# Fitting an antibody to a YdhG-like domain

The site on this YdhG-like domain-containing protein mixes acidic and basic side chains with exposed backbone, across helices and loops. A binder must negotiate both kinds of charge while replacing the hydrogen bonds these groups make with water.

Target: MATPKEPVTVPTEVSVDDFLAAVPDERRRADAGRLRAIMGEVTGEPAVLWGPSIVGFGSYHYTYDSGRTGDAPLVSFSPRKQHLVVYLMGGFEDRYGRILERLGPHRAGKGCLYLKRLDTVDESALRELIERTARVHQGVDRASRR

Starting antibody Fv: VH: EVQLQQSGPVLVKPGASVKISCKASGYTSTSYFAHWVRQSNGKSLEWIGRIFIRYGDTSYKHNFKDKASLTVDKSSSTAYMELHSLTSEDSAVYYCARGLFSYWGQGTTLTVSS VL: QAVVTQESALTTSPGETVTLTCRSSTGAVTDGHIVNWVQEKPDHLFTGLIAGTSSRAPGVPARFSGSLIGDKAALTITGAQTEDEAIYFCALQYNRLYVFGGGTKLTVL

The two are predicted to dock like this:
Amino acid sequence: MATPKEPVTVPTEVSVDDFLAAVPDERRRADAGRLRAIMGEVTGEPAVLWGPSIVGFGSYHYTYDSGRTGDAPLVSFSPRKQHLVVYLMGGFEDRYGRILERLGPHRAGKGCLYLKRLDTVDESALRELIERTARVHQGVDRASRR
Amino acid sequence: EVQLQQSGPVLVKPGASVKISCKASGYTSTSYFAHWVRQSNGKSLEWIGRIFIRYGDTSYKHNFKDKASLTVDKSSSTAYMELHSLTSEDSAVYYCARGLFSYWGQGTTLTVSS
Amino acid sequence: QAVVTQESALTTSPGETVTLTCRSSTGAVTDGHIVNWVQEKPDHLFTGLIAGTSSRAPGVPARFSGSLIGDKAALTITGAQTEDEAIYFCALQYNRLYVFGGGTKLTVL
């Protein structure tokens, strides 16, 4: 297995508001704005642009078996040409089949949820996927601290 | 469609404790924070704290850490705020709000008078 | 301790564009502050308008928009209406704690 040499994406100081305003497709731009609000509501974390195109919420520190470390957002998304890509790292595709059955139109890959439009998905299901992913990376220490 | 219904007005003496409720309806998710805010005489708003409905984890403004205790009954989608050791300076209208302050309760007037 | 500052009062007329601002004592307002705008109408009627800098809450008229302008957050009402007469608050998050501004009384004459 190849060991990562450094994180592929890191937080930036680039304005998320400016990034989202520059999304060309009006429908995708509106959906991205709504998804930003949903993720902020569910996580309670600010939006930060990671790398060139990933809107991330919160962060956690990870260590690979090699000893290399890095940071990643608890949850994130990227508005892409044909989809909103929602990054739900930690095995959602295998763990939450019942939630995915409720969700409506989507495609799921490893750590990635692909949505064409938000108005066709069940927002409660989407919120639960986001919440569970974020809480996996936060661990029990955050809940126990108050 | 989403509604936050708060418990009614309260009149108490100094030193008492009170518990104010905020019940959400027209909303099926528990994946959100409930916030508590008070408005004293005049226009000022003070954020008190928040609680996540599903897990009950909290954050408080520092000056409210010993004044307020936030709890939740997720089965009824009801958030609670208990206020302790009340003084006349705690007289205000207390509001609950959801998420990023999109929906607000109607307010609960608290009067602390000797 | 952070202080959030707003204009105390502004006056506009129906059909005009008016911009309300929200400033932080700690420096420039950014997306990291999770800027929110809230409207208070008579009888303690609070309604959220803008979440996370620019996202309109469900049901909020399109004439309301949020942005960052220079070092401040801004709420712009494009084509103000008489029913927009209200008090407007911004709220900024600092490390999971929120601070409200003092509110702007908007008069529409």

All structures and binding effects here are computed predictions, not measurements. H: and L: mark the antibody's heavy and light chains, and unprefixed residues are the target's. Numbering runs sequentially along each chain. Each round modifies the best design so far and is compared with it.

## Round 1

Q: L:R96, in CDR-L3, forms a salt bridge with E45. What does L:R96K do?

A: Predicted binding is about the same. Lysine hardly reaches E45, suggesting that this bridge contributes little. Arginine stays.

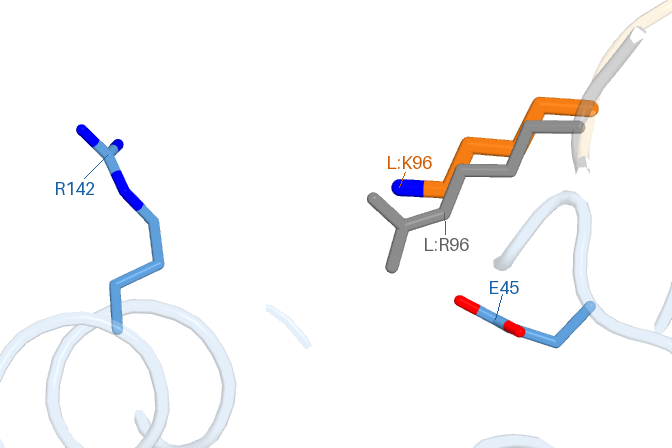
L:R96K near E45 and R142, with the old side chain gray, the new one orange and target residues blue. Throughout, dashed lines are the polar contacts of just the one model drawn; the discussion ignores those that don't recur across predictions.

## Round 2

Q: H:S31 rests against R127 and E131, and H:Y55 against E131 and R135; both hydrogen-bond to E131. H:R54 pairs with E131 near the like-charged R132. What follows from H:S31V+H:R54V+H:Y55S?

A: The variant is predicted to bind far more weakly, with no reliable pose, and is dropped. Stripping E131 of its polar partners may be responsible, though no substitution can be singled out.

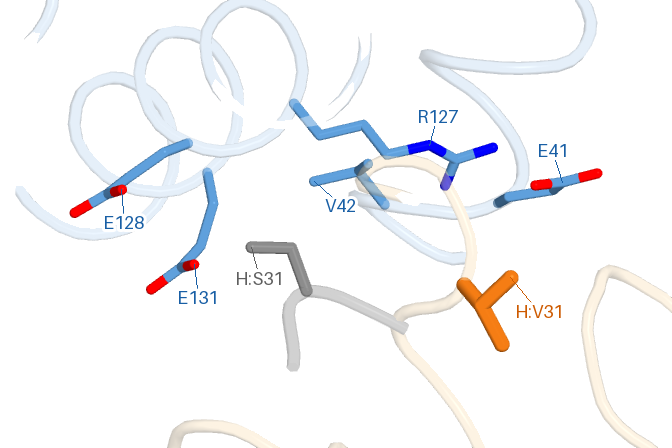
H:S31V overlaid on the earlier pose, near V42, R127 and E131.

## Round 3

Q: L:S54, in CDR-L2, hydrogen-bonds to D17. How does L:S54T fare?

A: Much weaker binding is predicted, and the model cannot place the antibody confidently. Threonine keeps a hydroxyl, so its extra methyl may crowd the site or distort the loop. Serine stays.

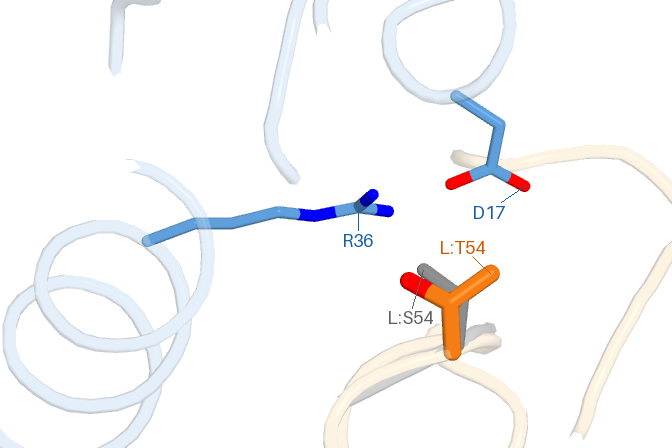
L:S54T beside D17 and R36.

## Round 4

Q: L:G32, in CDR-L1, only grazes P46. What happens with L:G32K?

A: This design is predicted to bind more tightly and is carried forward. Lysine forms a salt bridge with E13 and lies against V48, apparently using both its charged tip and its hydrocarbon stem.

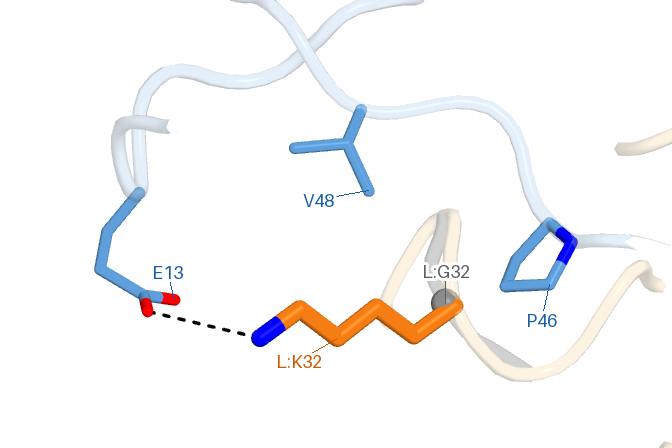
L:G32K with E13, P46 and V48.

## Round 5

Q: H:S31, in CDR-H1, sits against R127 and hydrogen-bonds to E131. What about H:S31K?

A: The prediction is far weaker binding, without a dependable pose, so serine remains. Despite nearby glutamates, lysine may be too long for this spot and too close to R127.

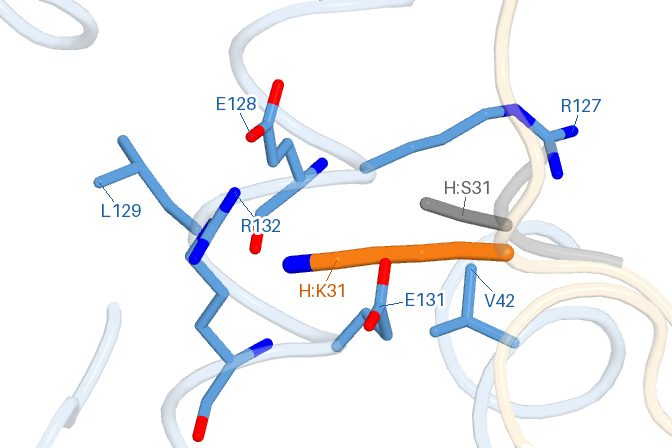
H:S31K overlaid on the earlier pose, near R127, E128 and E131.

## Round 6

Q: H:F52 lies against E131 and R135, H:R98 is near the like-charged R127, and framework L:A51 brushes A37. What does H:F52L+H:R98Y+L:A51D bring?

A: It is predicted to bind much more weakly and is set aside. No convincing pose emerges. Losing the aromatic ring or burying an aspartate could outweigh any relief of repulsion, but the effects cannot be separated.

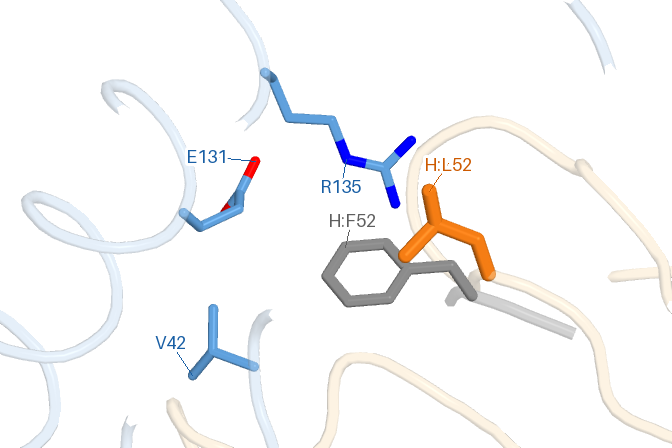
H:F52L overlaid on the earlier pose, near V42, E131 and R135.

## Round 7

Q: H:R50 skims G44. L:D31 contacts V16, hydrogen-bonds to the V16 and D17 backbone, and pairs with R36. L:T53 touches D17 and hydrogen-bonds to R36. How does H:R50Y+L:D31K+L:T53I compare?

A: Far weaker binding is expected, the pose is uncertain, and none is kept. Plausibly, R36 loses polar partners and faces a positive charge instead, although the cause is not isolated.

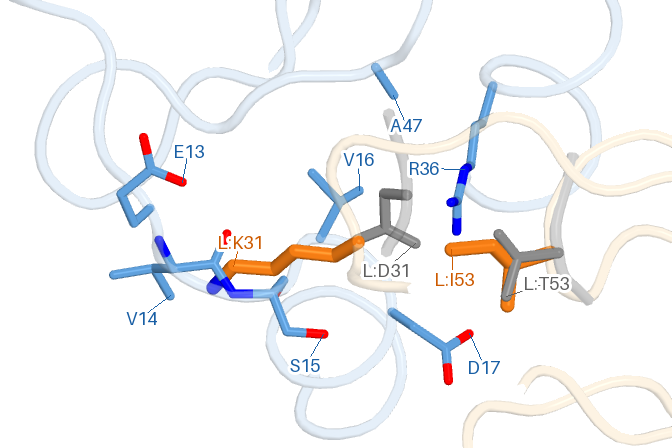
L:D31K+L:T53I overlaid on the earlier pose, near V16, D17 and R36.

## Round 8

Q: H:L100, in CDR-H3, leans on E41. What is the effect of H:L100R?

A: The variant is predicted to bind more weakly, so leucine stays. Arginine touches G40 and E41 without forming a salt bridge. Meanwhile L:D31 leaves V16 and nears the like-charged D17, and L:T53 loses its bond to R36. The longer side chain may nudge the light chain out of position.

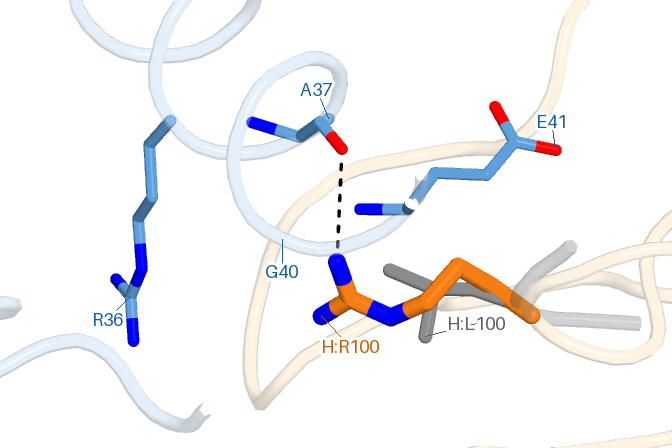
H:L100R beside G40 and E41.

## Round 9

Q: L:S55, in CDR-L2, hydrogen-bonds to the G33 backbone. What comes of L:S55D?

A: Modelled binding is much weaker, no trustworthy pose is found, and the substitution is discarded. A carboxylate cannot donate a hydrogen bond and is probably costly to bury against this helix.

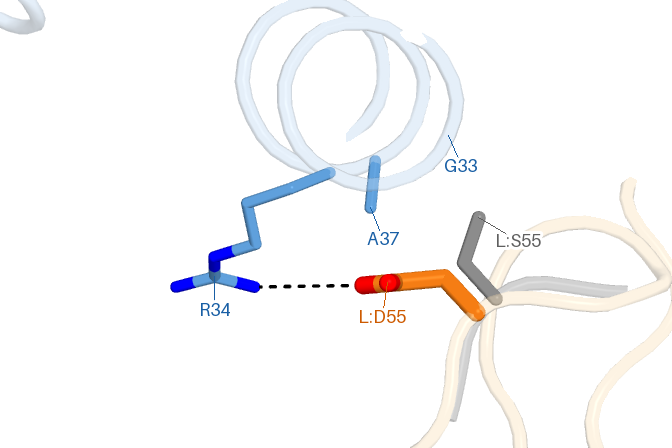
L:S55D near G33, R34 and A37.

## Round 10

Q: L:R96 still pairs with E45. What does L:R96K do with L:K32 present?

A: Again the design is predicted to bind about as tightly, with lysine scarcely touching E45. The bridge still looks dispensable, and arginine is retained.

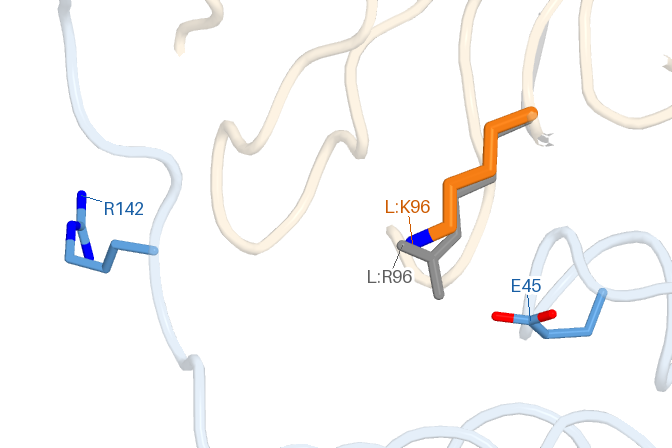
L:R96K near E45 and R142.

## Round 11

Q: L:S55 has its hydrogen bond to the G33 backbone. How does L:S55Y fare?

A: Tighter binding is predicted, making this the best design so far. Tyrosine lies across G33, R34 and A37, where the small glycine and alanine likely leave room for a ring. That coverage seems worth more than serine's bond. Elsewhere, H:Y27 settles against R127, and L:D31 approaches D17.

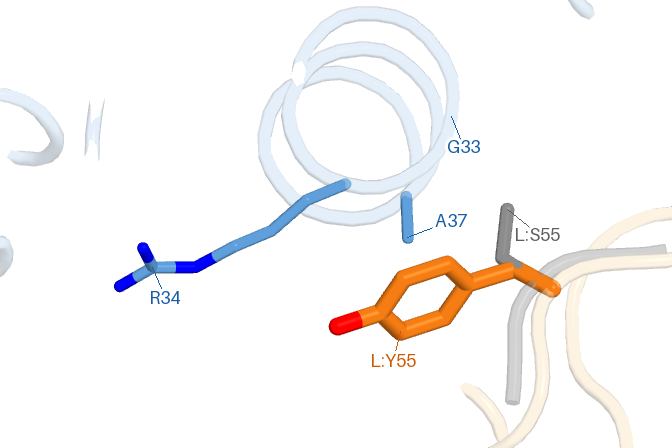
L:S55Y with G33, R34 and A37.

## Round 12

Q: L:S54 hydrogen-bonds to D17. What happens with L:S54N?

A: It is predicted to bind more weakly, and serine stays. Asparagine keeps the bond, but H:Y27 loses its packing against R127 and H:R98 a salt bridge with E41. Taken with threonine, this suggests that larger side chains here disturb the fit.

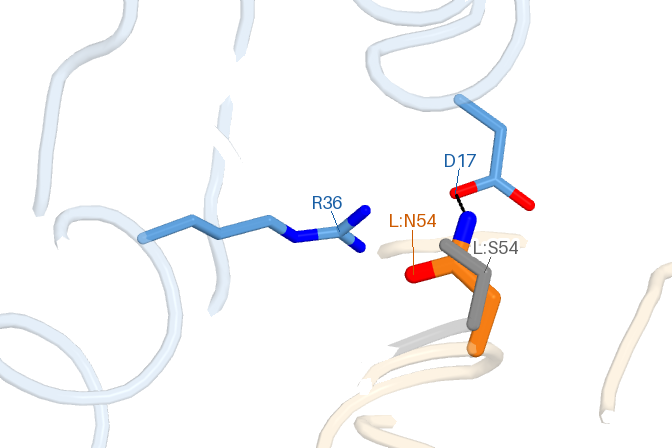
L:S54N beside D17 and R36.

## Round 13

Q: H:F33 covers T43 and G44, and L:I34 covers E45 and P46. L:D31 hydrogen-bonds to S15 and the V16 and D17 backbone, touches V16, and pairs with R36. What does H:F33V+L:D31E+L:I34Q do?

A: The combination is predicted to bind more tightly and is adopted. L:E31 keeps the hydrogen bonds and lies along S15 to D17, though it loses the R36 bridge and remains near D17's charge. L:Q34 bonds to the E45 backbone while touching P46. H:V33 merely brushes E41, H:F52 trades V42 for T43, and H:Y27 releases R127. A closer fit to these loops may explain the gain, but credit belongs to the set.

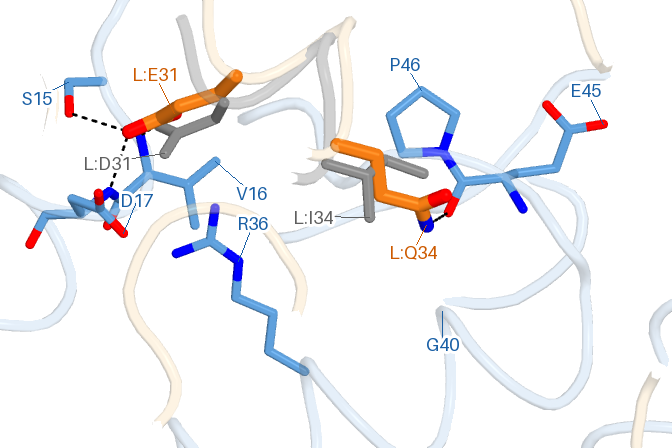
L:D31E+L:I34Q with S15, V16, D17, E45 and P46.

## Round 14

Q: L:K32 pairs with E13 and rests on V48. What follows from L:K32L?

A: Predicted binding becomes far weaker, so lysine stays. Leucine still touches V48, but the bridge disappears, as do H:S29's contact with S124 and H:S31's backbone bond to R127. Charge therefore seems central to lysine's value.

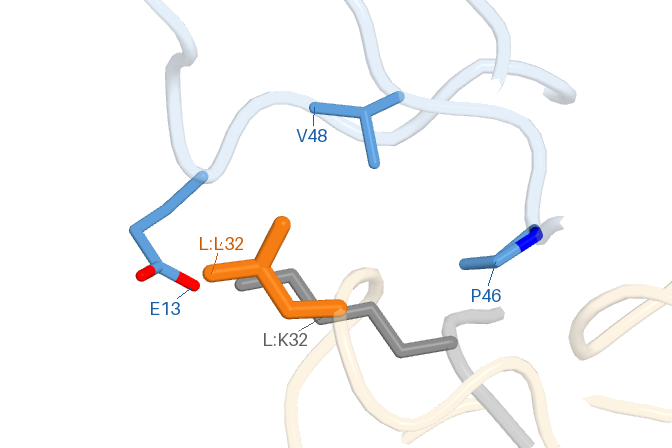
L:K32L with E13, P46 and V48.

## Round 15

Q: L:Y55 spans G33, R34 and A37. What about L:Y55D?

A: The variant is predicted to bind much more weakly and is not kept. Aspartate touches G33 and pairs with R36, but leaves R34 and A37 uncovered. L:K32 also loses V48, and L:Q93 its bond to the G44 backbone. As in round 9, an acid seems ill suited here, even with a salt bridge.

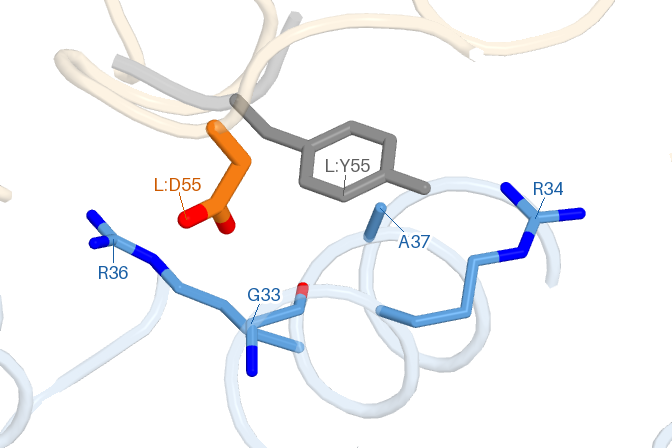
L:Y55D with G33, R34, R36 and A37.

## The resulting design

The best design overall comes from round 13 and carries H:F33V+L:D31E+L:G32K+L:I34Q+L:S55Y. It is predicted to bind far more tightly than the start, with a confidently modelled interface.

Final sequence: VH: EVQLQQSGPVLVKPGASVKISCKASGYTSTSYVAHWVRQSNGKSLEWIGRIFIRYGDTSYKHNFKDKASLTVDKSSSTAYMELHSLTSEDSAVYYCARGLFSYWGQGTTLTVSS VL: QAVVTQESALTTSPGETVTLTCRSSTGAVTEKHQVNWVQEKPDHLFTGLIAGTSYRAPGVPARFSGSLIGDKAALTITGAQTEDEAIYFCALQYNRLYVFGGGTKLTVL

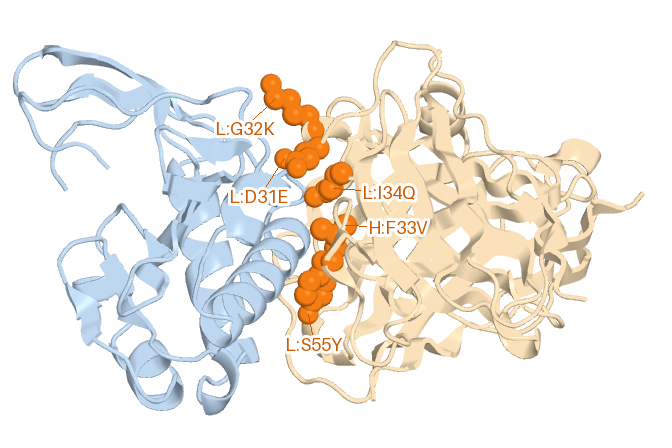
The whole final complex, with the target pale blue, the antibody pale orange and side chains that differ from the start as orange spheres.

## What this target wants

On the light chain, the predictions favor a long, positive side chain at L:32 for E13, an aromatic ring at L:55 over G33, R34 and A37, and a small serine at L:54 for D17. L:E31 and L:Q34, favored together with H:V33, bond to exposed loop backbone. L:96 accepts arginine or lysine.

On the heavy chain, they favor keeping serine at H:31 and leucine at H:100. H:F52, H:R54, H:Y55 and H:D57 supply rings and complementary charges around E128, E131 and R135, though none is tested alone.

The predictions argue against aspartate at L:55, leucine at L:32, threonine or asparagine at L:54, lysine at H:31 and arginine at H:100. A nearby opposite charge seems to help only when the side chain also fits.